User: The target is a LysR family transcriptional regulator from a Sphingobacteriaceae bacterium.

Target sequence: MNVKGRIWLETAKGTFAGEGRITLLERIMEHGSITDAAKSMKMSYRQAWEQIDAMNKQSEKPLVIKVSGGAGGGGSLITHEGKKVIDIYKKLNEQFEKFIKKQSDLV

Starting minibinder: MSKEEDEDEDRYLYIEIEKTDENGKTRIYEIPARYDDDIDDDDIKLLFEAVSFFVKKNEDKGRPTVDYDEILKQYLEAQEEEEQ

Predicted complex (target, then binder):
Amino acid sequence: MNVKGRIWLETAKGTFAGEGRITLLERIMEHGSITDAAKSMKMSYRQAWEQIDAMNKQSEKPLVIKVSGGAGGGGSLITHEGKKVIDIYKKLNEQFEKFIKKQSDLV
Amino acid sequence: MSKEEDEDEDRYLYIEIEKTDENGKTRIYEIPARYDDDIDDDDIKLLFEAVSFFVKKNEDKGRPTVDYDEILKQYLEAQEEEEQ
């Protein structure tokens, strides 16, 4: 018996955040910029921005905001709302991975 | 009425589970579960306990999509029967 799966978060408008989008948020938090986060994932800046924009539009408060400065001098911050989304997904995914492992270990 | 007033802001955990048996046959379970921002560790533990119960009970059937509220109801009823 082989058991695998995935989880993601949805809203009424559809997919909100899964593993890829959460990884992007974490990379923005780590690097302090959308540009560097995108590079770390071999993703264009436009692709990264579009994913962030989609998440922000599905939330009452933005998940990512820009801080002052232009290209090379400014950056991006994950908001309190963005940290909540990351935390919720990671808690759920941690328990999901334990569940999948238990299902796979059953004979 | 008041609980459904903001349904457009509801968020769902969507769970997809793929089981492949020794013959290579794959069954997929899709379980939407509404959650609130204040979900805690006990809620998450209960969620996956109920999902585990459901997947085991329906191992041979394969269900395309089953709402978590229905799964939880079945799980809690089974626990009450064990107490009796």

Reply: All structures and binding effects discussed here are inferred by computation, not observed in experiments.

User: The first variant changes the binder's Leu13 to Ser and Glu18 to Ala. Both sit on its first strand, where Leu13 rests against the target's Ile7 and Leu92, and Glu18 forms a backbone hydrogen bond and a salt bridge with the target's Lys4. What happens?

Reply: The pair is predicted to impair binding severely, and no reliable bound structure emerges. Losing a hydrophobic anchor, a charge pair or both could be responsible. The starting design remains the parent sequence.

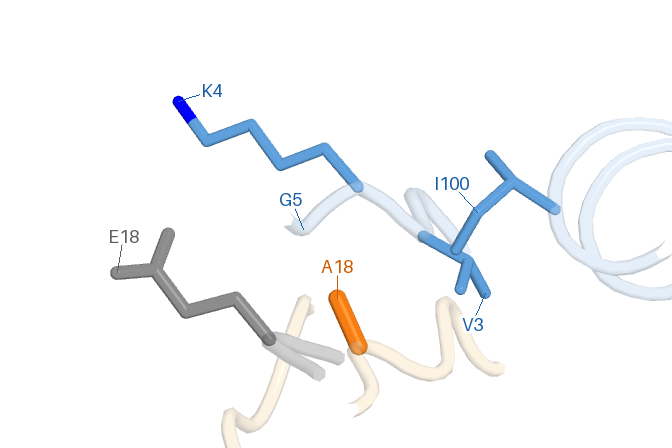
Glu18 to Ala, overlaid on the earlier pose near the target's Lys4, with the old side chain gray, the new one orange and target residues blue. Dashes in these pictures mark polar contacts in a single prediction; the text goes by what most predictions agree on, which may be fewer bonds.

User: What about Tyr14 to Ile with Glu16 to Tyr, on the same strand? Tyr14 lies against the target's Trp8 and Glu10. Glu16 touches the target's Trp8 and Arg6, forming a salt bridge with the latter.

Reply: This variant outperforms in silico and becomes the parent sequence. Both positions keep their partners and their backbone hydrogen bonds to the target, though the salt bridge goes. Branched isoleucine favors strands, and tyrosine offers a broad face to the target's Arg6 and Trp8, so either may help.

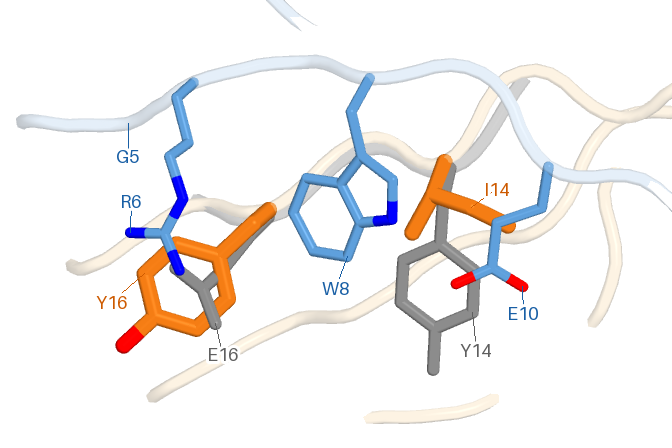
Tyr14 to Ile and Glu16 to Tyr, with the target's Arg6, Trp8 and Glu10.

User: Suppose we change Tyr16 to Glu and Ile17 to Leu. Tyr16 covers the target's Arg6 and Trp8, while neighboring Ile17 meets the target's Phe99.

Reply: Predicted binding is about the same, so neither mutation is kept. Glu16 restores the salt bridge, and Leu17 reaches the target's Phe96 as well as Phe99. The target's Arg6 may be content with either an acid or a ring.

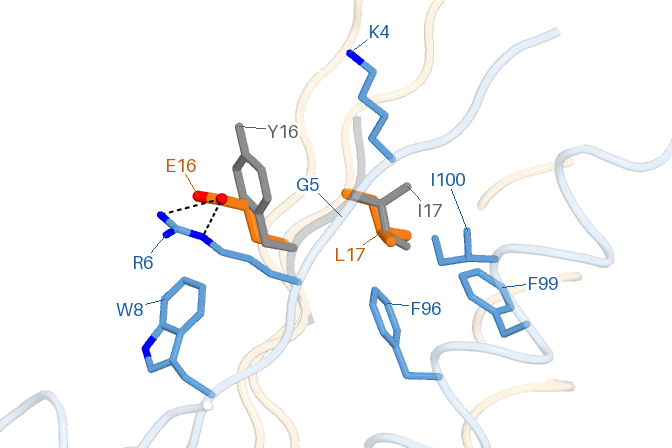
Tyr16 to Glu and Ile17 to Leu, with the target's Arg6, Trp8, Phe96 and Phe99.

User: How do Glu7 to Phe and Thr20 to Trp fare? Glu7, in a loop, grazes the target's Ala12, and Thr20, on the first strand, shares a backbone hydrogen bond with the target's Asn2.

Reply: They make no appreciable difference in silico, and the parent sequence stays. Phe7 finds no lasting partner. Trp20 keeps the hydrogen bond and spreads over the target's Asn2, Val3 and Lys4, but this surface may be too exposed to reward a large ring.

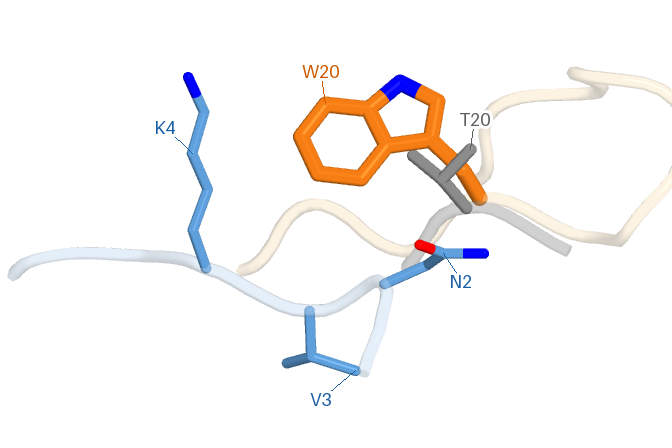
Thr20 to Trp, with the target's Asn2, Val3 and Lys4.

User: Consider Asp37 to Gln and Val51 to Ile. Asp37, in a loop, forms a salt bridge with the target's Lys84 but sits near its like-charged Glu81. Val51, on the first helix, touches the target's Phe99.

Reply: The variant matches the parent sequence in silico and is set aside. Gln37 only brushes the target's Glu81, Lys84 and Ile88, while Ile51 still meets its Phe99. Removing the charge gives up an attraction and a repulsion, which may cancel.

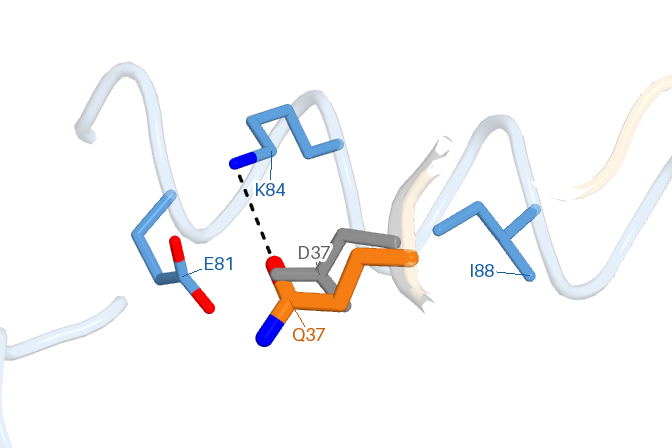
Asp37 to Gln, with the target's Glu81, Lys84 and Ile88.

User: What follows from Arg11 to Gly and Ile39 to Leu, both in loops? Arg11 lies against the target's Phe16, hydrogen bonds to its Ser59 and forms a salt bridge with its Glu81. Ile39 touches the target's Ile88.

Reply: These mutations are predicted to impair binding and are dropped. Leu39 preserves its contact, but Gly11 merely skims the target's Glu10. The likelier cause is the loss of arginine, whose long stem and charged tip suit this mixed patch.

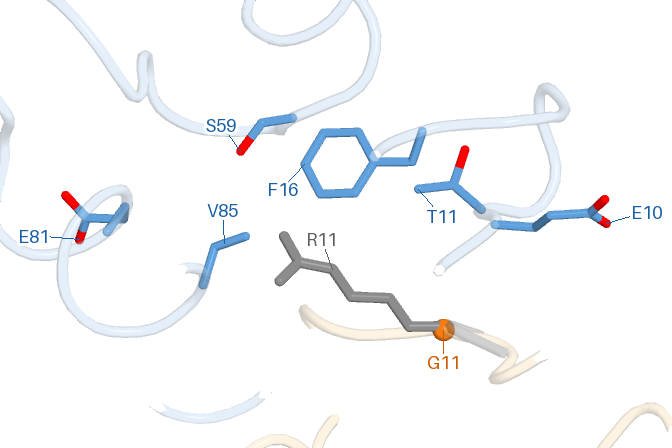
Arg11 to Gly, with the target's Phe16, Ser59 and Glu81.

User: Back on the first strand, take Tyr12 to Ala and Ile15 to Gln. Tyr12 pairs through its backbone with the target's Glu10, and Ile15 nestles against the target's Ile7 and Phe96.

Reply: The variant underperforms badly in silico, with no trustworthy placement on the target, and is discarded. Alanine can still make backbone bonds, so suspicion falls on polar glutamine in a hydrophobic site, although losing the tyrosine could also matter.

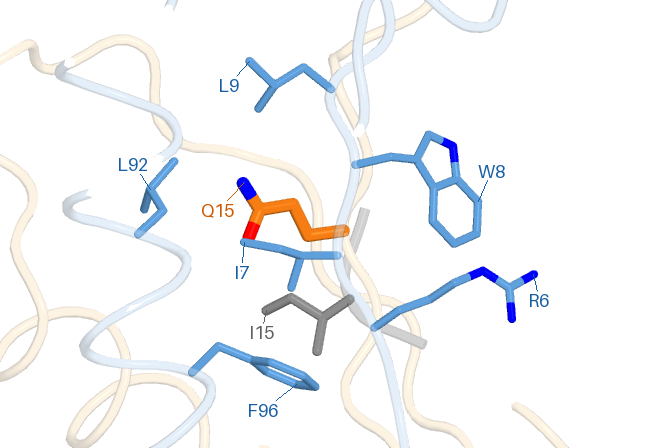
Ile15 to Gln, overlaid on the earlier pose near the target's Ile7 and Phe96.

User: And Ile15 to Val with Ile39 to Arg? These residues contact the target's Ile7 and Phe96, and its Ile88, respectively.

Reply: Together they are predicted to impair binding, so the parent sequence stands. Val15 keeps both partners, while Arg39 has no stable contact. Elsewhere, the binder's Arg11 loses its bond to the target's Ser59, its Tyr35 shifts from the target's Leu9 to Leu92, and its Leu13 picks up that Leu9. The smaller valine may fill its site less well, or arginine may fit poorly beside a hydrophobic patch.

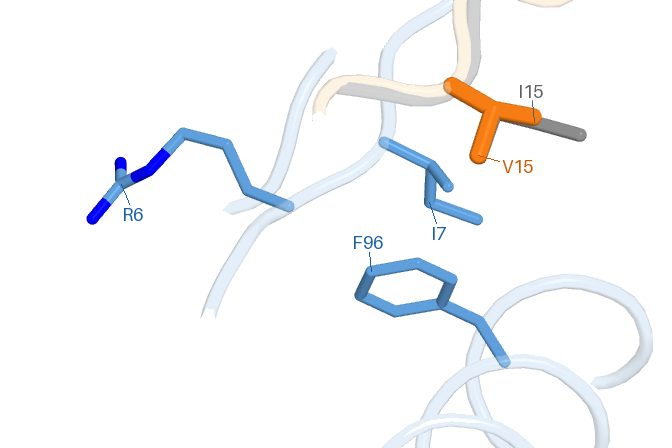
Ile15 to Val, with the target's Ile7 and Phe96.

User: What do Ser52 to Gly and Pro64 to Ser do? Ser52, on the first helix, touches the target's Phe99 and hydrogen bonds to its Gln103. Pro64, on the third strand, makes no lasting contact with the target.

Reply: The pair is predicted to improve binding, and both mutations enter the parent sequence. Gly52 only grazes its former partners, Ser64 stays clear of the target, and the binder's Asp21 gains contact with the target's Met1. These contacts hardly explain the gain. Possibly the helix seats better, or the strand benefits from losing proline.

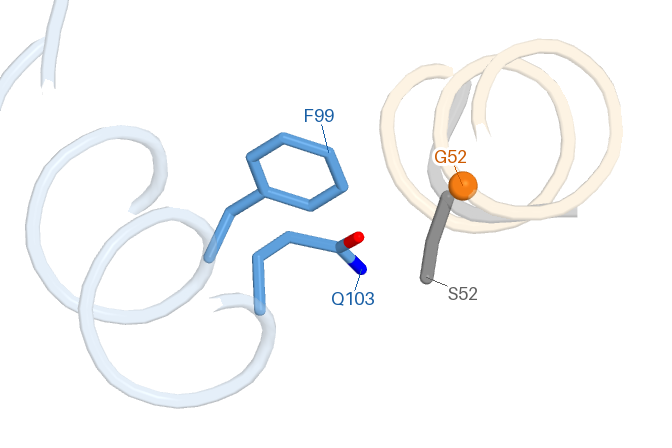
Ser52 to Gly, with the target's Phe99 and Gln103.

User: Now take Asp6 to Leu and Glu9 to Gly, in the opening loop. Asp6 has no regular partner, and Glu9 sits near the target's like-charged Glu60.

Reply: Binding is predicted to be essentially unchanged, and neither is adopted. Leu6 reaches the target's Ala12, while Gly9 loses touch with the target. A flexible, exposed loop may gain little from relieving one repulsion.

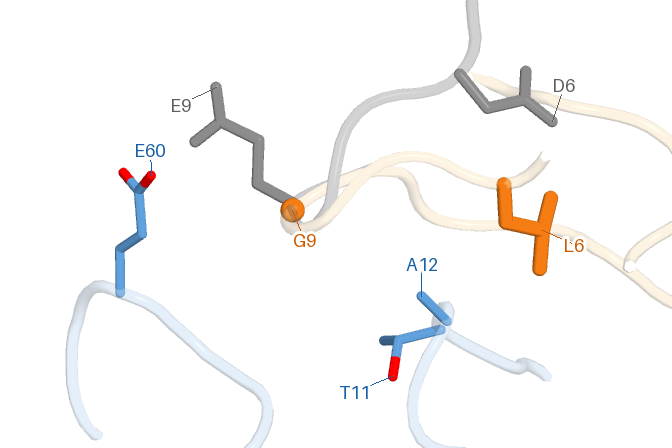
Asp6 to Leu and Glu9 to Gly, with the target's Ala12 and Glu60.

User: What if Asp6 to Leu comes with Asp36 to Asn? Neither loop aspartate consistently touches the target.

Reply: The result is level with the parent sequence in silico, so nothing carries forward. Neither new residue holds a contact, suggesting both positions are peripheral. The binder's Arg11 loses its bond to the target's Ser59, so that bond alone seems dispensable.

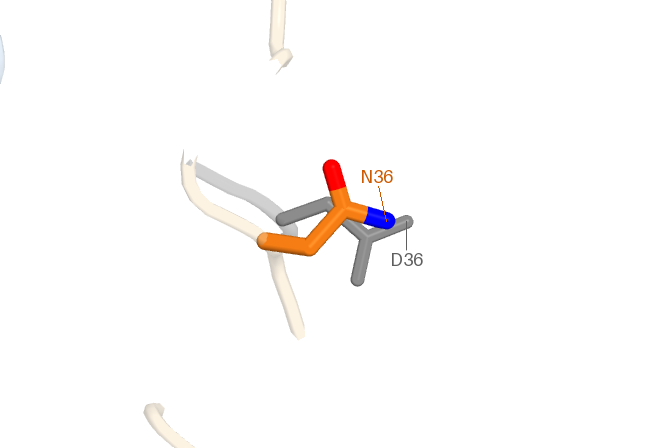
Asp36 to Asn, with no target residue close enough to be drawn.

User: How about Arg11 to Ile with Ile17 to Leu? Arg11 engages the target's Phe16, Ser59 and Glu81, and Ile17 now touches its Phe96 and Phe99.

Reply: This combination underperforms in silico and is not retained. Leu17 keeps both partners. Ile11 meets the target's Leu9 and Phe16, and the binder's Leu13 also reaches that Leu9, but arginine's polar bonds are gone. As Leu17 appears in an earlier neutral variant, the lost charge is the likelier cause.

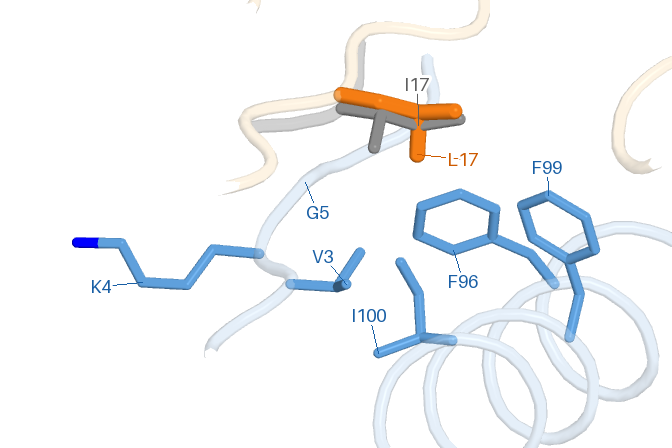
Ile17 to Leu, with the target's Phe96 and Phe99.

User: Take Asp37 to Ser and Ile44 to Lys. Asp37 pairs with the target's Lys84 near its Glu81, and Ile44, on the first helix, lies against the target's Lys91, Leu92 and Gln95.

Reply: Predicted binding is impaired, leaving the parent sequence in place. Ser37 just skims the target's Lys84 and Ile88, and Lys44 retains only its Leu92. Since the earlier variant with Gln37 tolerates losing the salt bridge, the likelier problem is Lys44, which brings positive charge near the target's Lys91 and gives up hydrophobic contact.

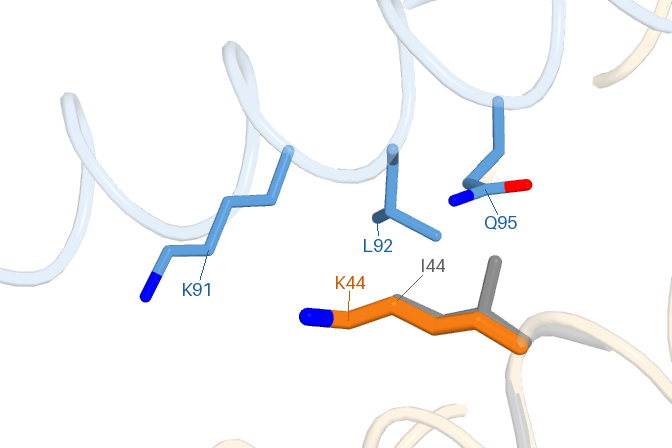
Ile44 to Lys, with the target's Lys91, Leu92 and Gln95.

User: On that helix, what about Asp41 to Tyr with Val51 to Ile? Asp41 forms a salt bridge with the target's Lys91, and Val51 contacts its Phe99.

Reply: No clear change is predicted, and both are left out. Tyr41 leans on the target's Gln95, Ile51 stays with its Phe99, and the binder's Leu13 adds the target's Leu9. The new packing may offset the lost salt bridge.

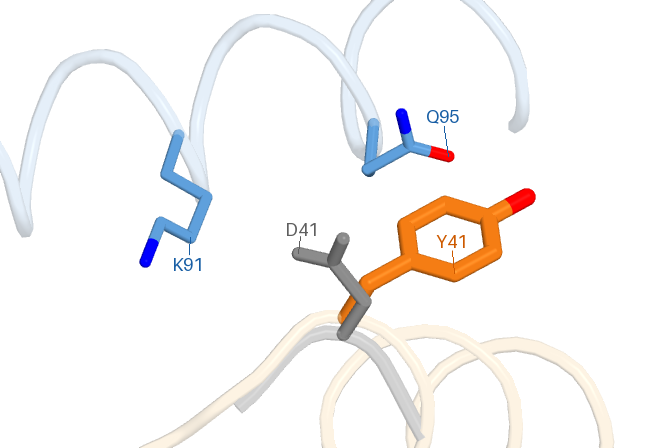
Asp41 to Tyr, with the target's Lys91 and Gln95.

User: Consider Leu13 to Lys and Ile39 to Asn. Leu13 sits against the target's Ile7 and Leu92, while Ile39 now only lightly touches the target's Ile88, Lys91 and Leu92.

Reply: In silico the variant underperforms by a wide margin and is rejected. No dependable complex is modelled. Burying a charge among hydrophobic residues is probably costly, which fits the earlier result with polar Ser13, though neither variant changes position 13 alone.

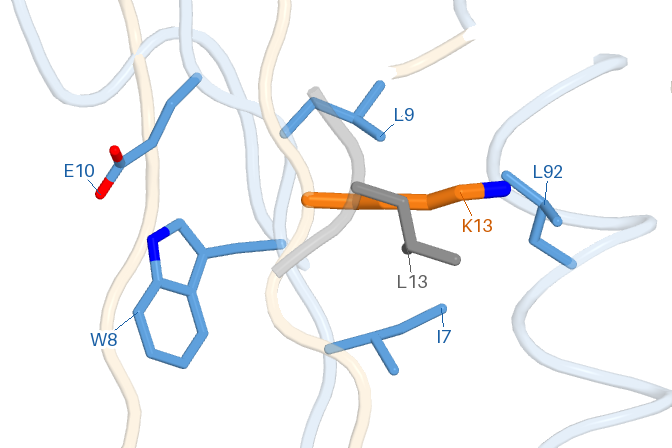
Leu13 to Lys, overlaid on the earlier pose near the target's Ile7 and Leu92.

User: What comes of Ile14 to Tyr and Val51 to Phe? Ile14 rests on the target's Trp8 and Glu10, and Val51 on its Phe99.

Reply: The two are predicted to impair binding and are not kept. Both rings keep the old partners, and the binder's Lys19 and Ile39 gain contacts with the target's Gln103 and Ile88, respectively. However, the binder's Arg11 loses the target's Phe16 and Ser59, and its Tyr16 loses contact with the Arg6 side chain. Either ring's bulk may shift the fit.

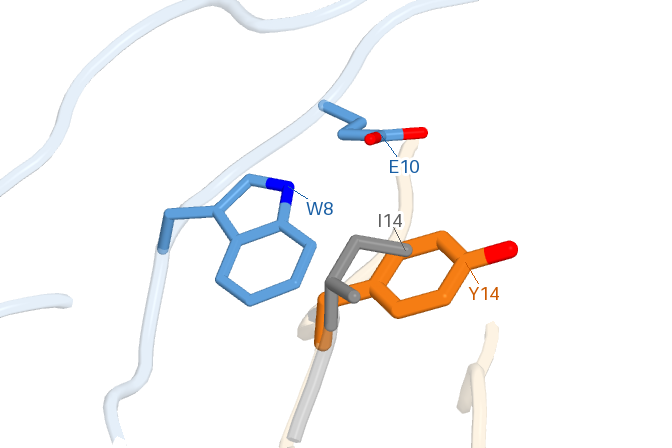
Ile14 to Tyr, with the target's Trp8 and Glu10.

User: And Arg11 to Ile with Tyr16 to Glu? Arg11 contacts the target's Phe16, Ser59 and Glu81, and Tyr16 its Arg6 and Trp8.

Reply: This variant underperforms in silico, so the parent sequence holds. Ile11 again trades polar bonds for contact with the target's Leu9, while Glu16 regains the salt bridge to its Arg6. The binder's Glu9 and Leu13 also pick up the target's Glu60 and Leu9, respectively. Every variant lacking Arg11 falls behind, which points to that loss as the cause.

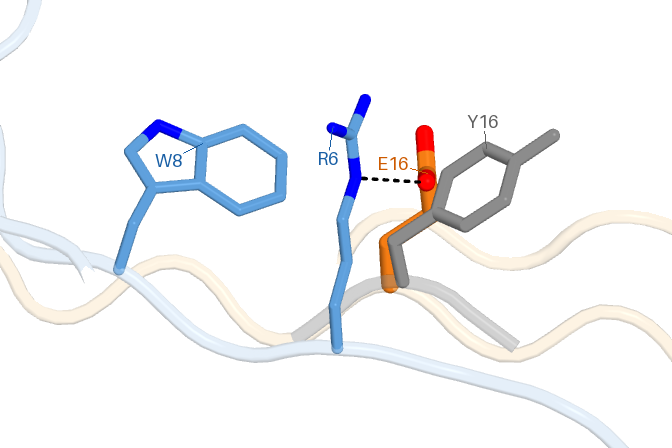
Tyr16 to Glu, with the target's Arg6 and Trp8.

User: Which design is best overall?

Reply: It carries Tyr14 to Ile, Glu16 to Tyr, Ser52 to Gly and Pro64 to Ser. It far outperforms the starting design in silico, and its interface is confidently predicted.

Final sequence: MSKEEDEDEDRYLIIYIEKTDENGKTRIYEIPARYDDDIDDDDIKLLFEAVGFFVKKNEDKGRSTVDYDEILKQYLEAQEEEEQ

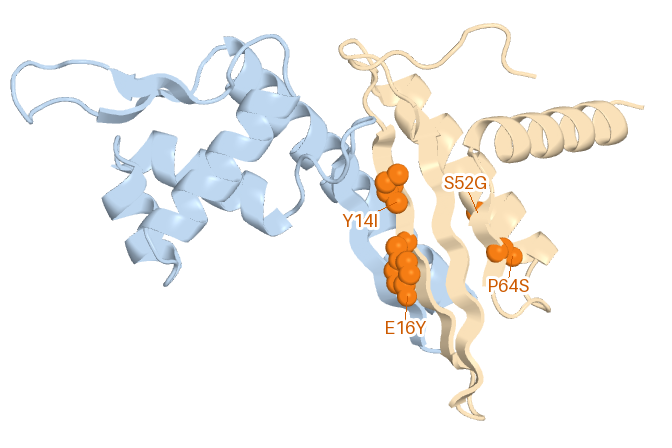
The final complex, with the target pale blue, the binder pale orange and side chains that differ from the start as orange spheres.

User: What does this target want from a binder?

Reply: The predictions favor a strand, binder positions 12 to 20, paired through its backbone with the target's strand from Asn2 to Glu10. On one face, hydrophobic Leu13, Ile15 and Ile or Leu at 17 meet the target's Ile7, Leu92, Phe96 and Phe99. On the other, Ile14 and Tyr16 cover the target's Trp8 and Arg6, with Glu apparently workable at 16, and Glu18 pairs with the target's Lys4. Just before the strand, arginine is favored at 11, facing the target's Phe16 and Glu81.

The binder's helix adds hydrophobic Ile44, Phe48 and Val or Ile at 51 along the target's helix from Lys91 to Phe99. Gly52 and Ser64 are favored as a pair, for unclear reasons.

Because the mutations come in pairs, individual effects remain inferences. Still, the predictions argue against polar or charged residues at binder positions 13, 15, 39 and 44, against replacing Arg11, and against aromatic rings at 14 and 51 together. Extra bulk or charge changes at the edges bring little predicted gain.